# Fitting a helical minibinder to an Acinetobacter protein

How can a small helical protein grip a surface where nonpolar side chains lie among charged and polar ones? Covering any polar group costs it contact with water, so a binder has to match chemistry as well as shape. Here the target is a phosphoribosyltransferase domain-containing protein from Acinetobacter, and the binder has 66 residues. All structures and binding outcomes below are computed, not measured.

Target sequence: MGILVNDNKVVTFTSETEQLVNTSLDANPNHHKLNDLIVHAVFKRLYSRQGGDGNPLIYALKGQKGFSITIKECGKFNKNISTILDLLMQEKEYEVILTMPSSHKIVERFAKKIARRTSNECILLNNIFTKKTFSEVYADLKSIPLTPKNKKEVIALRRSLEKELHRNPNKIFSMKEVATKDRMFIRPLKINPTHVDKIVQIKGKSILLVDDLLASGTTLMSANNLLKDLKISDNIEAICLLGKLGNK

Starting binder: NDDDEEKIEMFTILSQLQDILEKKLIQVMLARKENGGKSSKAEEEEIKALKAEYQRAERLKEAISQ

Every replacement is in the binder, and every residue numbered above 100 is the target's. Each trial modifies the running best, and its replacements carry forward only if it comes out ahead in the prediction.

## Trial 1

Binder Glu22 touches target Ile191, Leu25 touches Val196, and Lys33 lies against Val200 and Lys203, hydrogen-bonding to the Val200 backbone. What do p.Glu22Val, p.Leu25Phe and p.Lys33Gln do together?

Result: Predicted binding is about the same, so the starting design stays. Phe25 and Gln33 preserve the old contacts, while Val22 only grazes Ile191 and Val196. The backbone hydrogen bond apparently needs no charged donor.

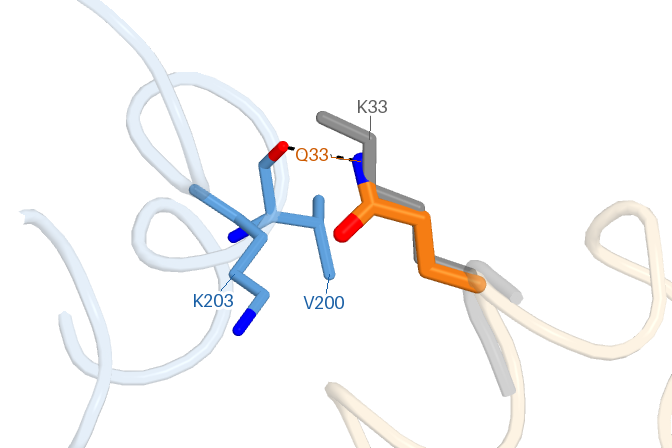
The p.Lys33Gln site, with the old side chain gray, the new one orange, and target Val200 and Lys203 blue. Dashes in these pictures mark polar contacts in a single prediction; the text follows the consensus of the predictions, so the two can differ.

## Trial 2

Binder Asp4 meets target His166, Phe11 meets Ser135 and Pro169, and Leu30 meets Ile199 and Lys203. How does a design with p.Asp4Ala, p.Phe11Leu and p.Leu30Lys fare?

Result: It suffers a large predicted loss, and the model cannot place it reliably. A charge beside nonpolar Ile199 and positive Lys203 is a plausible cause, though this trial isolates no replacement.

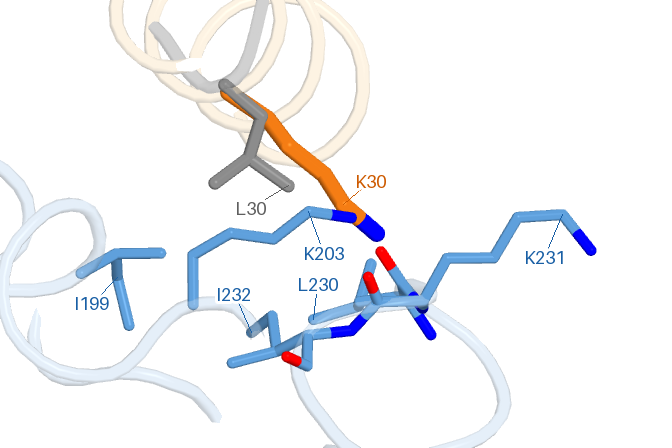
The p.Leu30Lys replacement overlaid on the earlier pose, near target Ile199, Lys203 and Ile232.

## Trial 3

Binder Phe11 rests on target Ser135 and Pro169, Ile26 rests on Ile191 and Val196, and Glu34 brushes Lys203. What follows from p.Phe11Leu, p.Ile26Leu and p.Glu34Ala?

Result: The set is predicted to weaken binding greatly. Leu11 keeps only Pro169, and Ala34 has no lasting contact. Leu26 keeps Val196 but trades Ile191 for Ile199 and Leu230, while Glu22 also leaves Ile191. Altered branching at position 26 may shift the helix, but the blame could be shared.

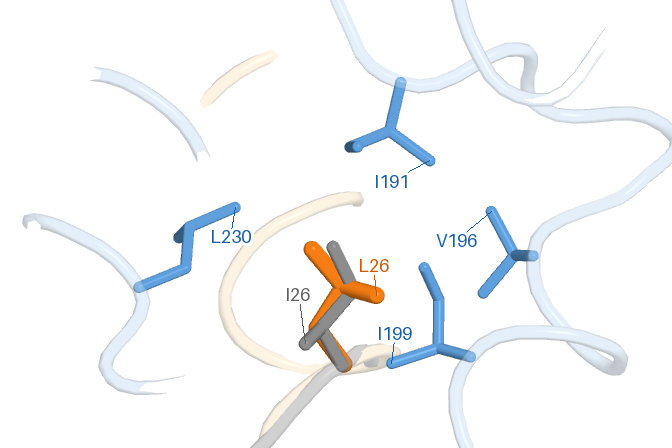
The p.Ile26Leu site among target Ile191, Val196, Ile199 and Leu230.

## Trial 4

Binder Leu30, in the first helix, lies against target Ile199 and Lys203. Does moving its branch point with p.Leu30Ile matter?

Result: The prediction hardly changes. Ile30 retains both partners, although Lys33 loses Lys203. Either nonpolar isomer seems to suit this patch.

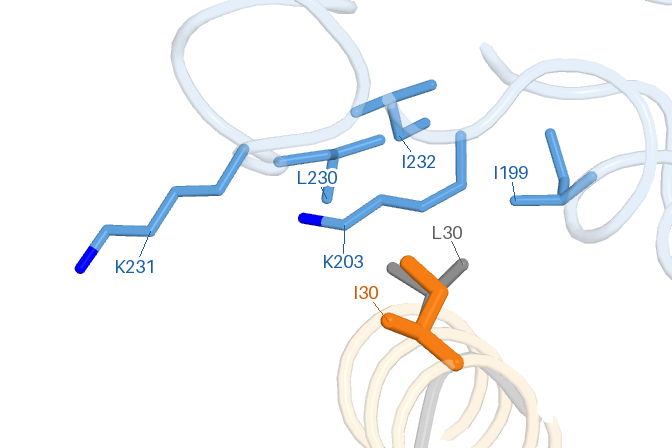
The p.Leu30Ile site beside target Ile199, Lys203 and Ile232.

## Trial 5

Binder Leu25 covers target Val196, and Leu30 contacts Ile199 and Lys203. From the second helix, Tyr54 touches Pro193 and hydrogen-bonds to Lys190. What is the effect of p.Leu25Phe, p.Leu30Gln and p.Tyr54Phe?

Result: The variant is far less likely to bind, by the model, and has no dependable placement. Phe25 is tolerated in trial 1, so suspicion falls more on polar Gln30 or the missing tyrosine hydroxyl.

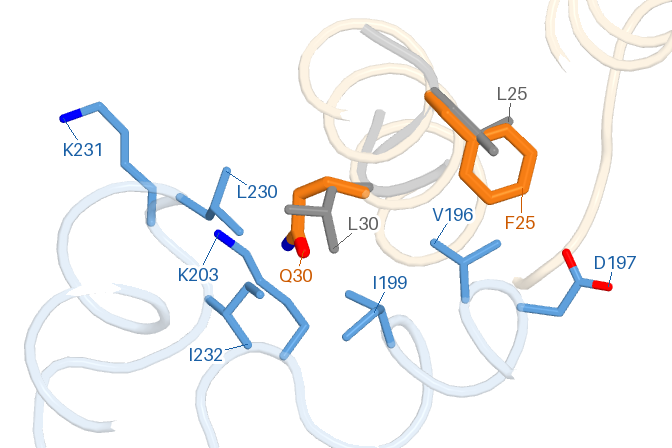
The p.Leu30Gln and p.Leu25Phe replacements overlaid on the earlier pose, near target Val196, Ile199 and Lys203.

## Trial 6

The ring of binder Phe11 sits against target Ser135 and Pro169. What does p.Phe11Leu do alone?

Result: It is predicted to strengthen binding, and this design becomes the running best. Leu11 keeps both partners, perhaps fitting them more easily than a bulky ring. Other shifts do not explain the gain: Leu30 leaves Ile199, Tyr54 loses its bond to Lys190, and Glu58 nears like-charged Glu136. The losses in trials 2 and 3 therefore probably involve the accompanying replacements.

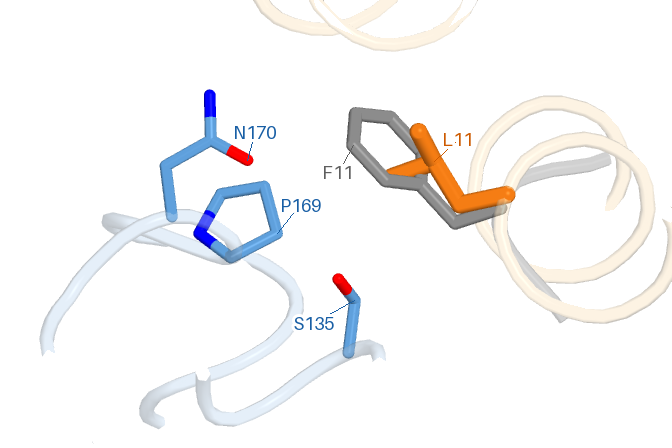
The p.Phe11Leu site with target Ser135, Pro169 and Asn170.

## Trial 7

In the new running best, binder Met29 touches target Asp197 and Val200. How does p.Met29Lys fare between these acidic and nonpolar neighbors?

Result: It comes out far behind in the prediction, with no trustworthy bound arrangement. Lysine could in principle pair with Asp197, but methionine's uncharged cover over Val200 probably matters more.

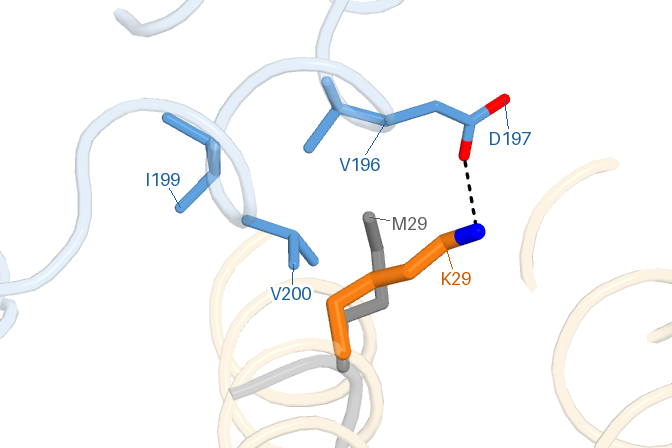
The p.Met29Lys site near target Val196, Asp197 and Val200.

## Trial 8

Binder Leu30 now leans only on target Lys203. What happens with p.Leu30Lys by itself?

Result: It is expected to hurt badly, and the binder's position becomes uncertain. The new charge probably repels Lys203 and is poorly accommodated near Ile199. This replacement could account for trial 2.

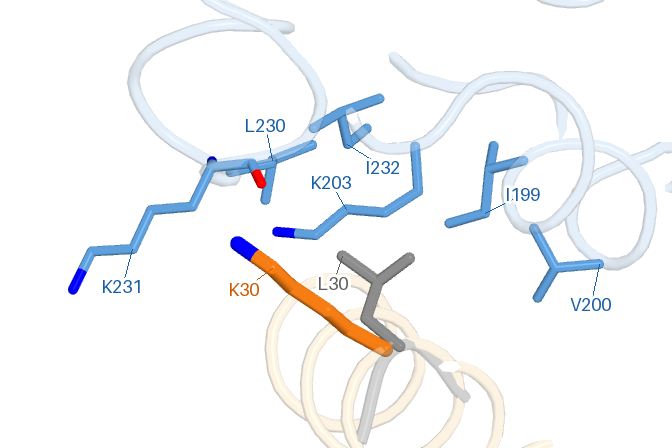
The p.Leu30Lys replacement overlaid on the earlier pose, beside target Ile199, Val200 and Lys203.

## Trial 9

Binder Ser15, a small polar residue in the first helix, touches target Glu136. What comes of lengthening it with p.Ser15Gln?

Result: A large predicted loss follows. Gln15 reaches Ala139 as well as Glu136, but Leu11 leaves Ser135, Glu22 loses its packing and backbone hydrogen bond with Ile191, and Asp19 approaches like-charged Asp140. Glutamine may be long enough to unseat the helix.

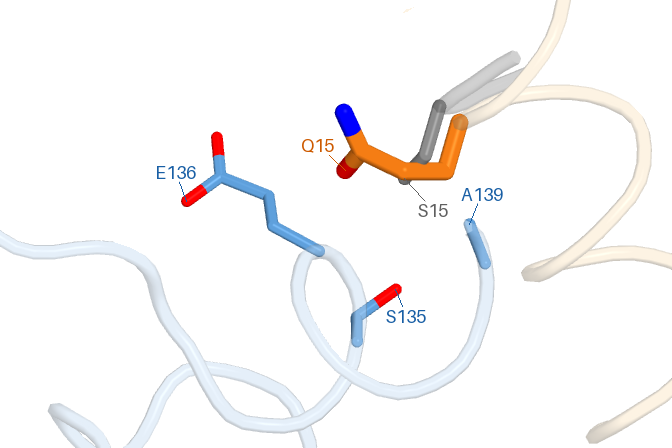
The p.Ser15Gln site with target Ser135, Glu136 and Ala139.

## Trial 10

Binder Lys33 runs alongside target Val200 and Lys203. Does an aromatic ring, through p.Lys33Tyr, change the outlook?

Result: Predicted binding stays level, so lysine remains. Tyr33 touches only Lys203, suggesting that packing against Val200 from this position is dispensable.

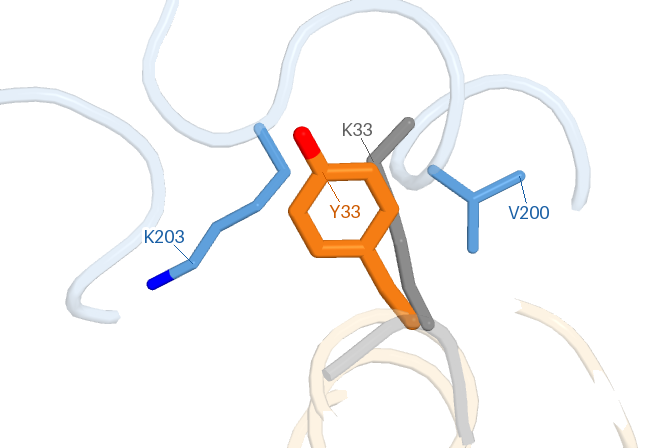
The p.Lys33Tyr site beside target Val200 and Lys203.

## Trial 11

Binder Asp4 grazes target His166, Leu25 covers Val196, and Lys33 contacts Val200 and Lys203. How do p.Asp4Asn, p.Leu25Glu and p.Lys33Arg add up?

Result: Together they are predicted to weaken binding sharply. Asn4 hydrogen-bonds to His166 and Ser15 to Ser135, but Arg33 keeps only Val200, Leu11 leaves Ser135, and Glu25 has no stable partner. Losing leucine's cover over Val196 may outweigh the new bonds, though that replacement is not tested alone.

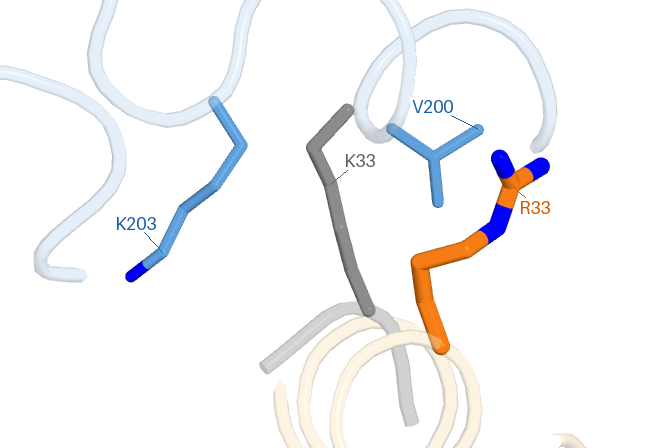
The p.Lys33Arg site beside target Val200 and Lys203.

## Trial 12

Binder Met29 contacts target Asp197 and Val200. In the second helix, Tyr54 rests on Pro193 and Ser65 hydrogen-bonds to Asn170. What do p.Met29Glu, p.Tyr54Asn and p.Ser65Pro bring?

Result: The predicted loss is large. Glu29 touches Val196 and acidic Asp197 but gives up Val200, while Asn54 and Pro65 disengage. Glu22 trades Ile191 for Pro193 and a salt bridge to Lys190. A penalty for charge at position 29 would agree with trial 7, although the lost second-helix contacts may contribute.

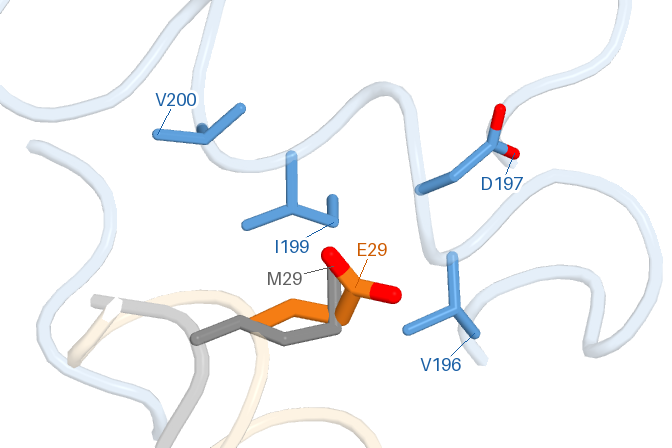
The p.Met29Glu site near target Val196, Asp197 and Val200.

## Trial 13

Binder Ser15 touches target Glu136, Glu22 lies against Ile191 and hydrogen-bonds to its backbone, and Leu30 meets Lys203. What follows from p.Ser15Asn, p.Glu22Met and p.Leu30Phe?

Result: This design comes out ahead in the prediction, and all three replacements join Leu11 in the running best. Asn15 hydrogen-bonds to the side chain and backbone of Ser135 while touching Glu136 and Ala139. Met22 spreads across Ile191, Pro193 and Val196, and Phe30 reaches Ile199, Lys203 and Ile232.

Asparagine, one methylene shorter than glutamine, may position its amide better, while the other two cover more nonpolar surface. None can be credited alone. Asp19 again nears Asp140, so that pairing is unlikely to explain trial 9 by itself.

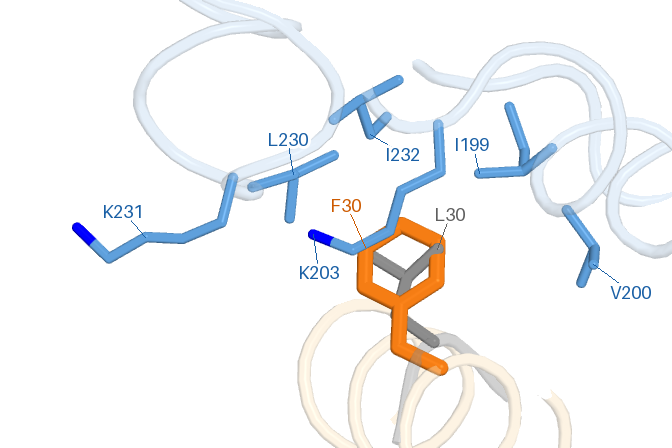
The p.Leu30Phe site among target Ile199, Lys203 and Ile232.

## Trial 14

Binder Leu11 touches target Ser135 and Pro169, and Lys33 contacts Val200 and bonds to its backbone. Lys61 forms a salt bridge with Glu136 near like-charged Lys190. How do p.Leu11Ser, p.Lys33Arg and p.Lys61Arg fare?

Result: They are expected to hurt. Arg33 adds a hydrogen bond to the Lys203 backbone, and Arg61 adds one to Ser135 while keeping the salt bridge. However, Ser11 merely brushes Ser135, and Asn15 loses its bond to that side chain. Serine may be too small to cover Pro169, though the arginines could share responsibility.

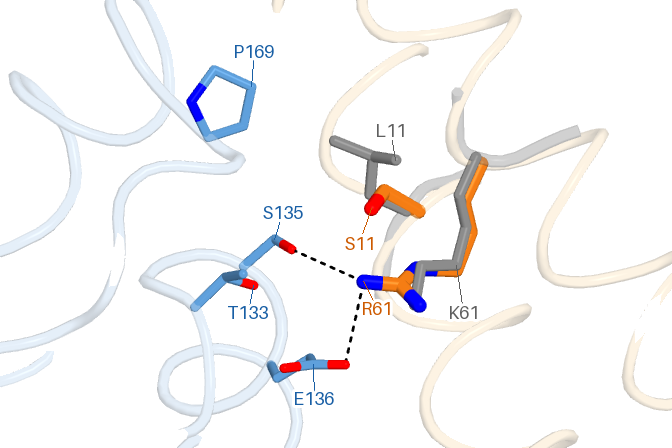
The p.Lys61Arg and p.Leu11Ser sites with target Ser135, Glu136 and Pro169.

## Trial 15

Near the binder's ends, Asp2 has no lasting partner, Asp4 touches target His166, and Ser65 hydrogen-bonds to Asn170. What do p.Asp2Ser, p.Asp4Ala and p.Ser65Ala change?

Result: The prediction is essentially a tie. Ser2 stays free, Ala4 still meets His166, and Ala65 skims Pro169 and Asn170. The lost hydrogen bond seems to be worth little, perhaps because water can substitute.

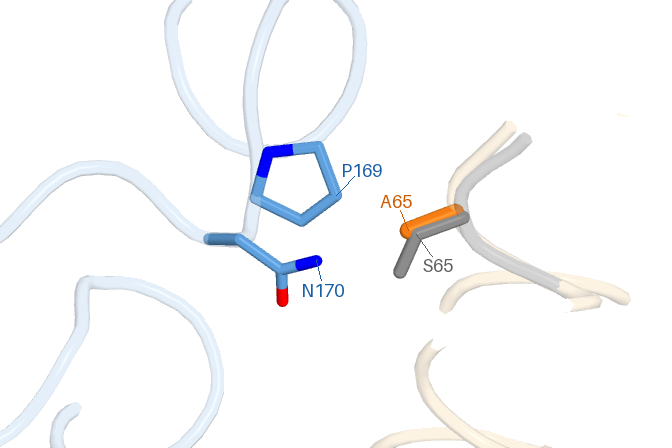
The p.Ser65Ala site near target Pro169 and Asn170.

## Trial 16

Binder Lys23, in the first helix, lies against target Leu230. What does p.Lys23Arg do?

Result: Expected binding is about unchanged, and lysine stays. Arg23 keeps Leu230 and forms a salt bridge with Asp229, but also approaches positive Arg187. Attraction and repulsion may cancel.

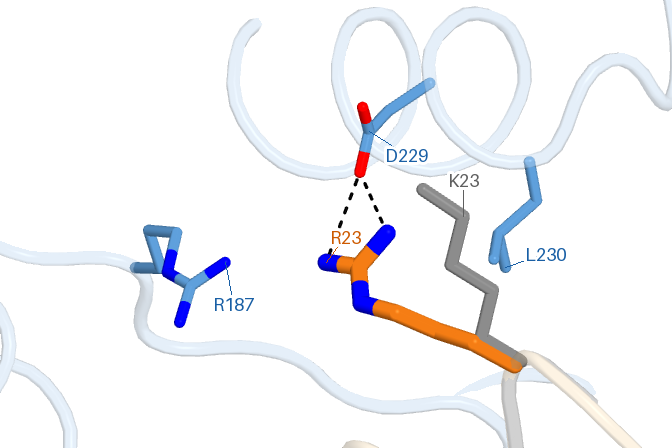
The p.Lys23Arg site with target Arg187, Asp229 and Leu230.

## Trial 17

Binder Glu43, in the second helix, makes no persistent contact with the target. Does removing its charge with p.Glu43Met matter?

Result: The model shows neither a clear gain nor a clear loss. Met43 also lacks a partner, probably because it lies away from the interface.

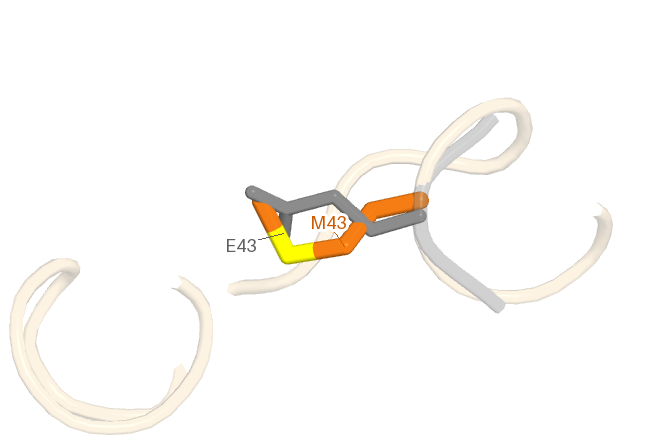
The p.Glu43Met site, with no target residue close enough to draw.

## Trial 18

Binder Asp4 rests against target His166. What is the effect of p.Asp4Ala alone?

Result: Predicted binding holds steady, and the running best is kept. Ala4 preserves the contact, suggesting, as in trial 15, that the carboxylate is unnecessary.

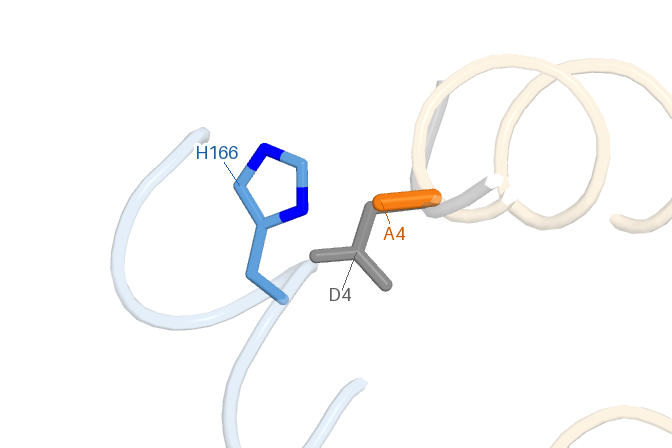
The p.Asp4Ala site beside target His166.

## What this target wants from a binder

The overall best is the design from trial 13, carrying p.Phe11Leu, p.Ser15Asn, p.Glu22Met and p.Leu30Phe. It comes out far ahead of the start in the prediction, with a confidently modelled interface.

Final binder: NDDDEEKIEMLTILNQLQDILMKKLIQVMFARKENGGKSSKAEEEEIKALKAEYQRAERLKEAISQ

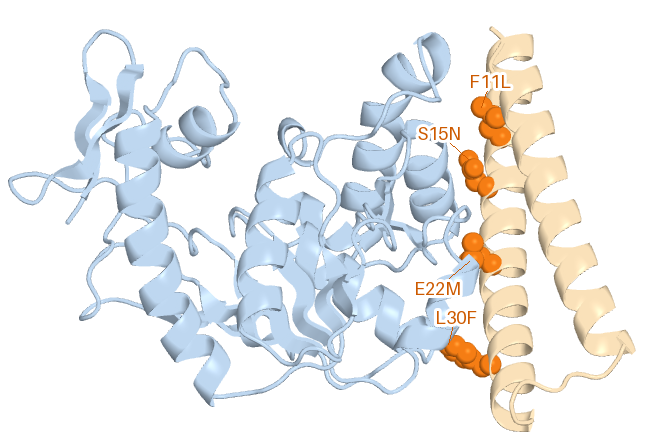
The whole final complex, with the target pale blue, the binder pale orange, and side chains that differ from the start as orange spheres.

The predictions favor a nonpolar stripe along the binder's first helix. Met22, Leu25, Ile26, Met29 and Phe30 together cover target Ile191, Pro193, Val196, Ile199, Val200, Leu230 and Ile232. Earlier in that helix, they favor leucine at position 11 against Pro169 and a short polar residue at 15, where asparagine bonds to Ser135.

Binder Ile8 against target Tyr138, Leu165 and His166, Thr12 against Ala139, and Gln16 bonded to Ser143 extend the modelled interface, but are never varied. The second helix adds Tyr54 on Pro193 and salt bridges from Lys51 to Asp197 and Lys61 to Glu136. Binder positions 2, 4, 23, 33, 43 and 65 each tolerate at least one alternative.

The predictions most clearly disfavor lysine at 29 or 30 and glutamine at 15. Ser11, Glu25, Leu26, Glu29, Gln30 and replacements of Tyr54 are suspect, but appear only in combinations. Overall, the model favors keeping the nonpolar stripe uncharged and closely fitted over adding hydrogen bonds or salt bridges at the expense of packing.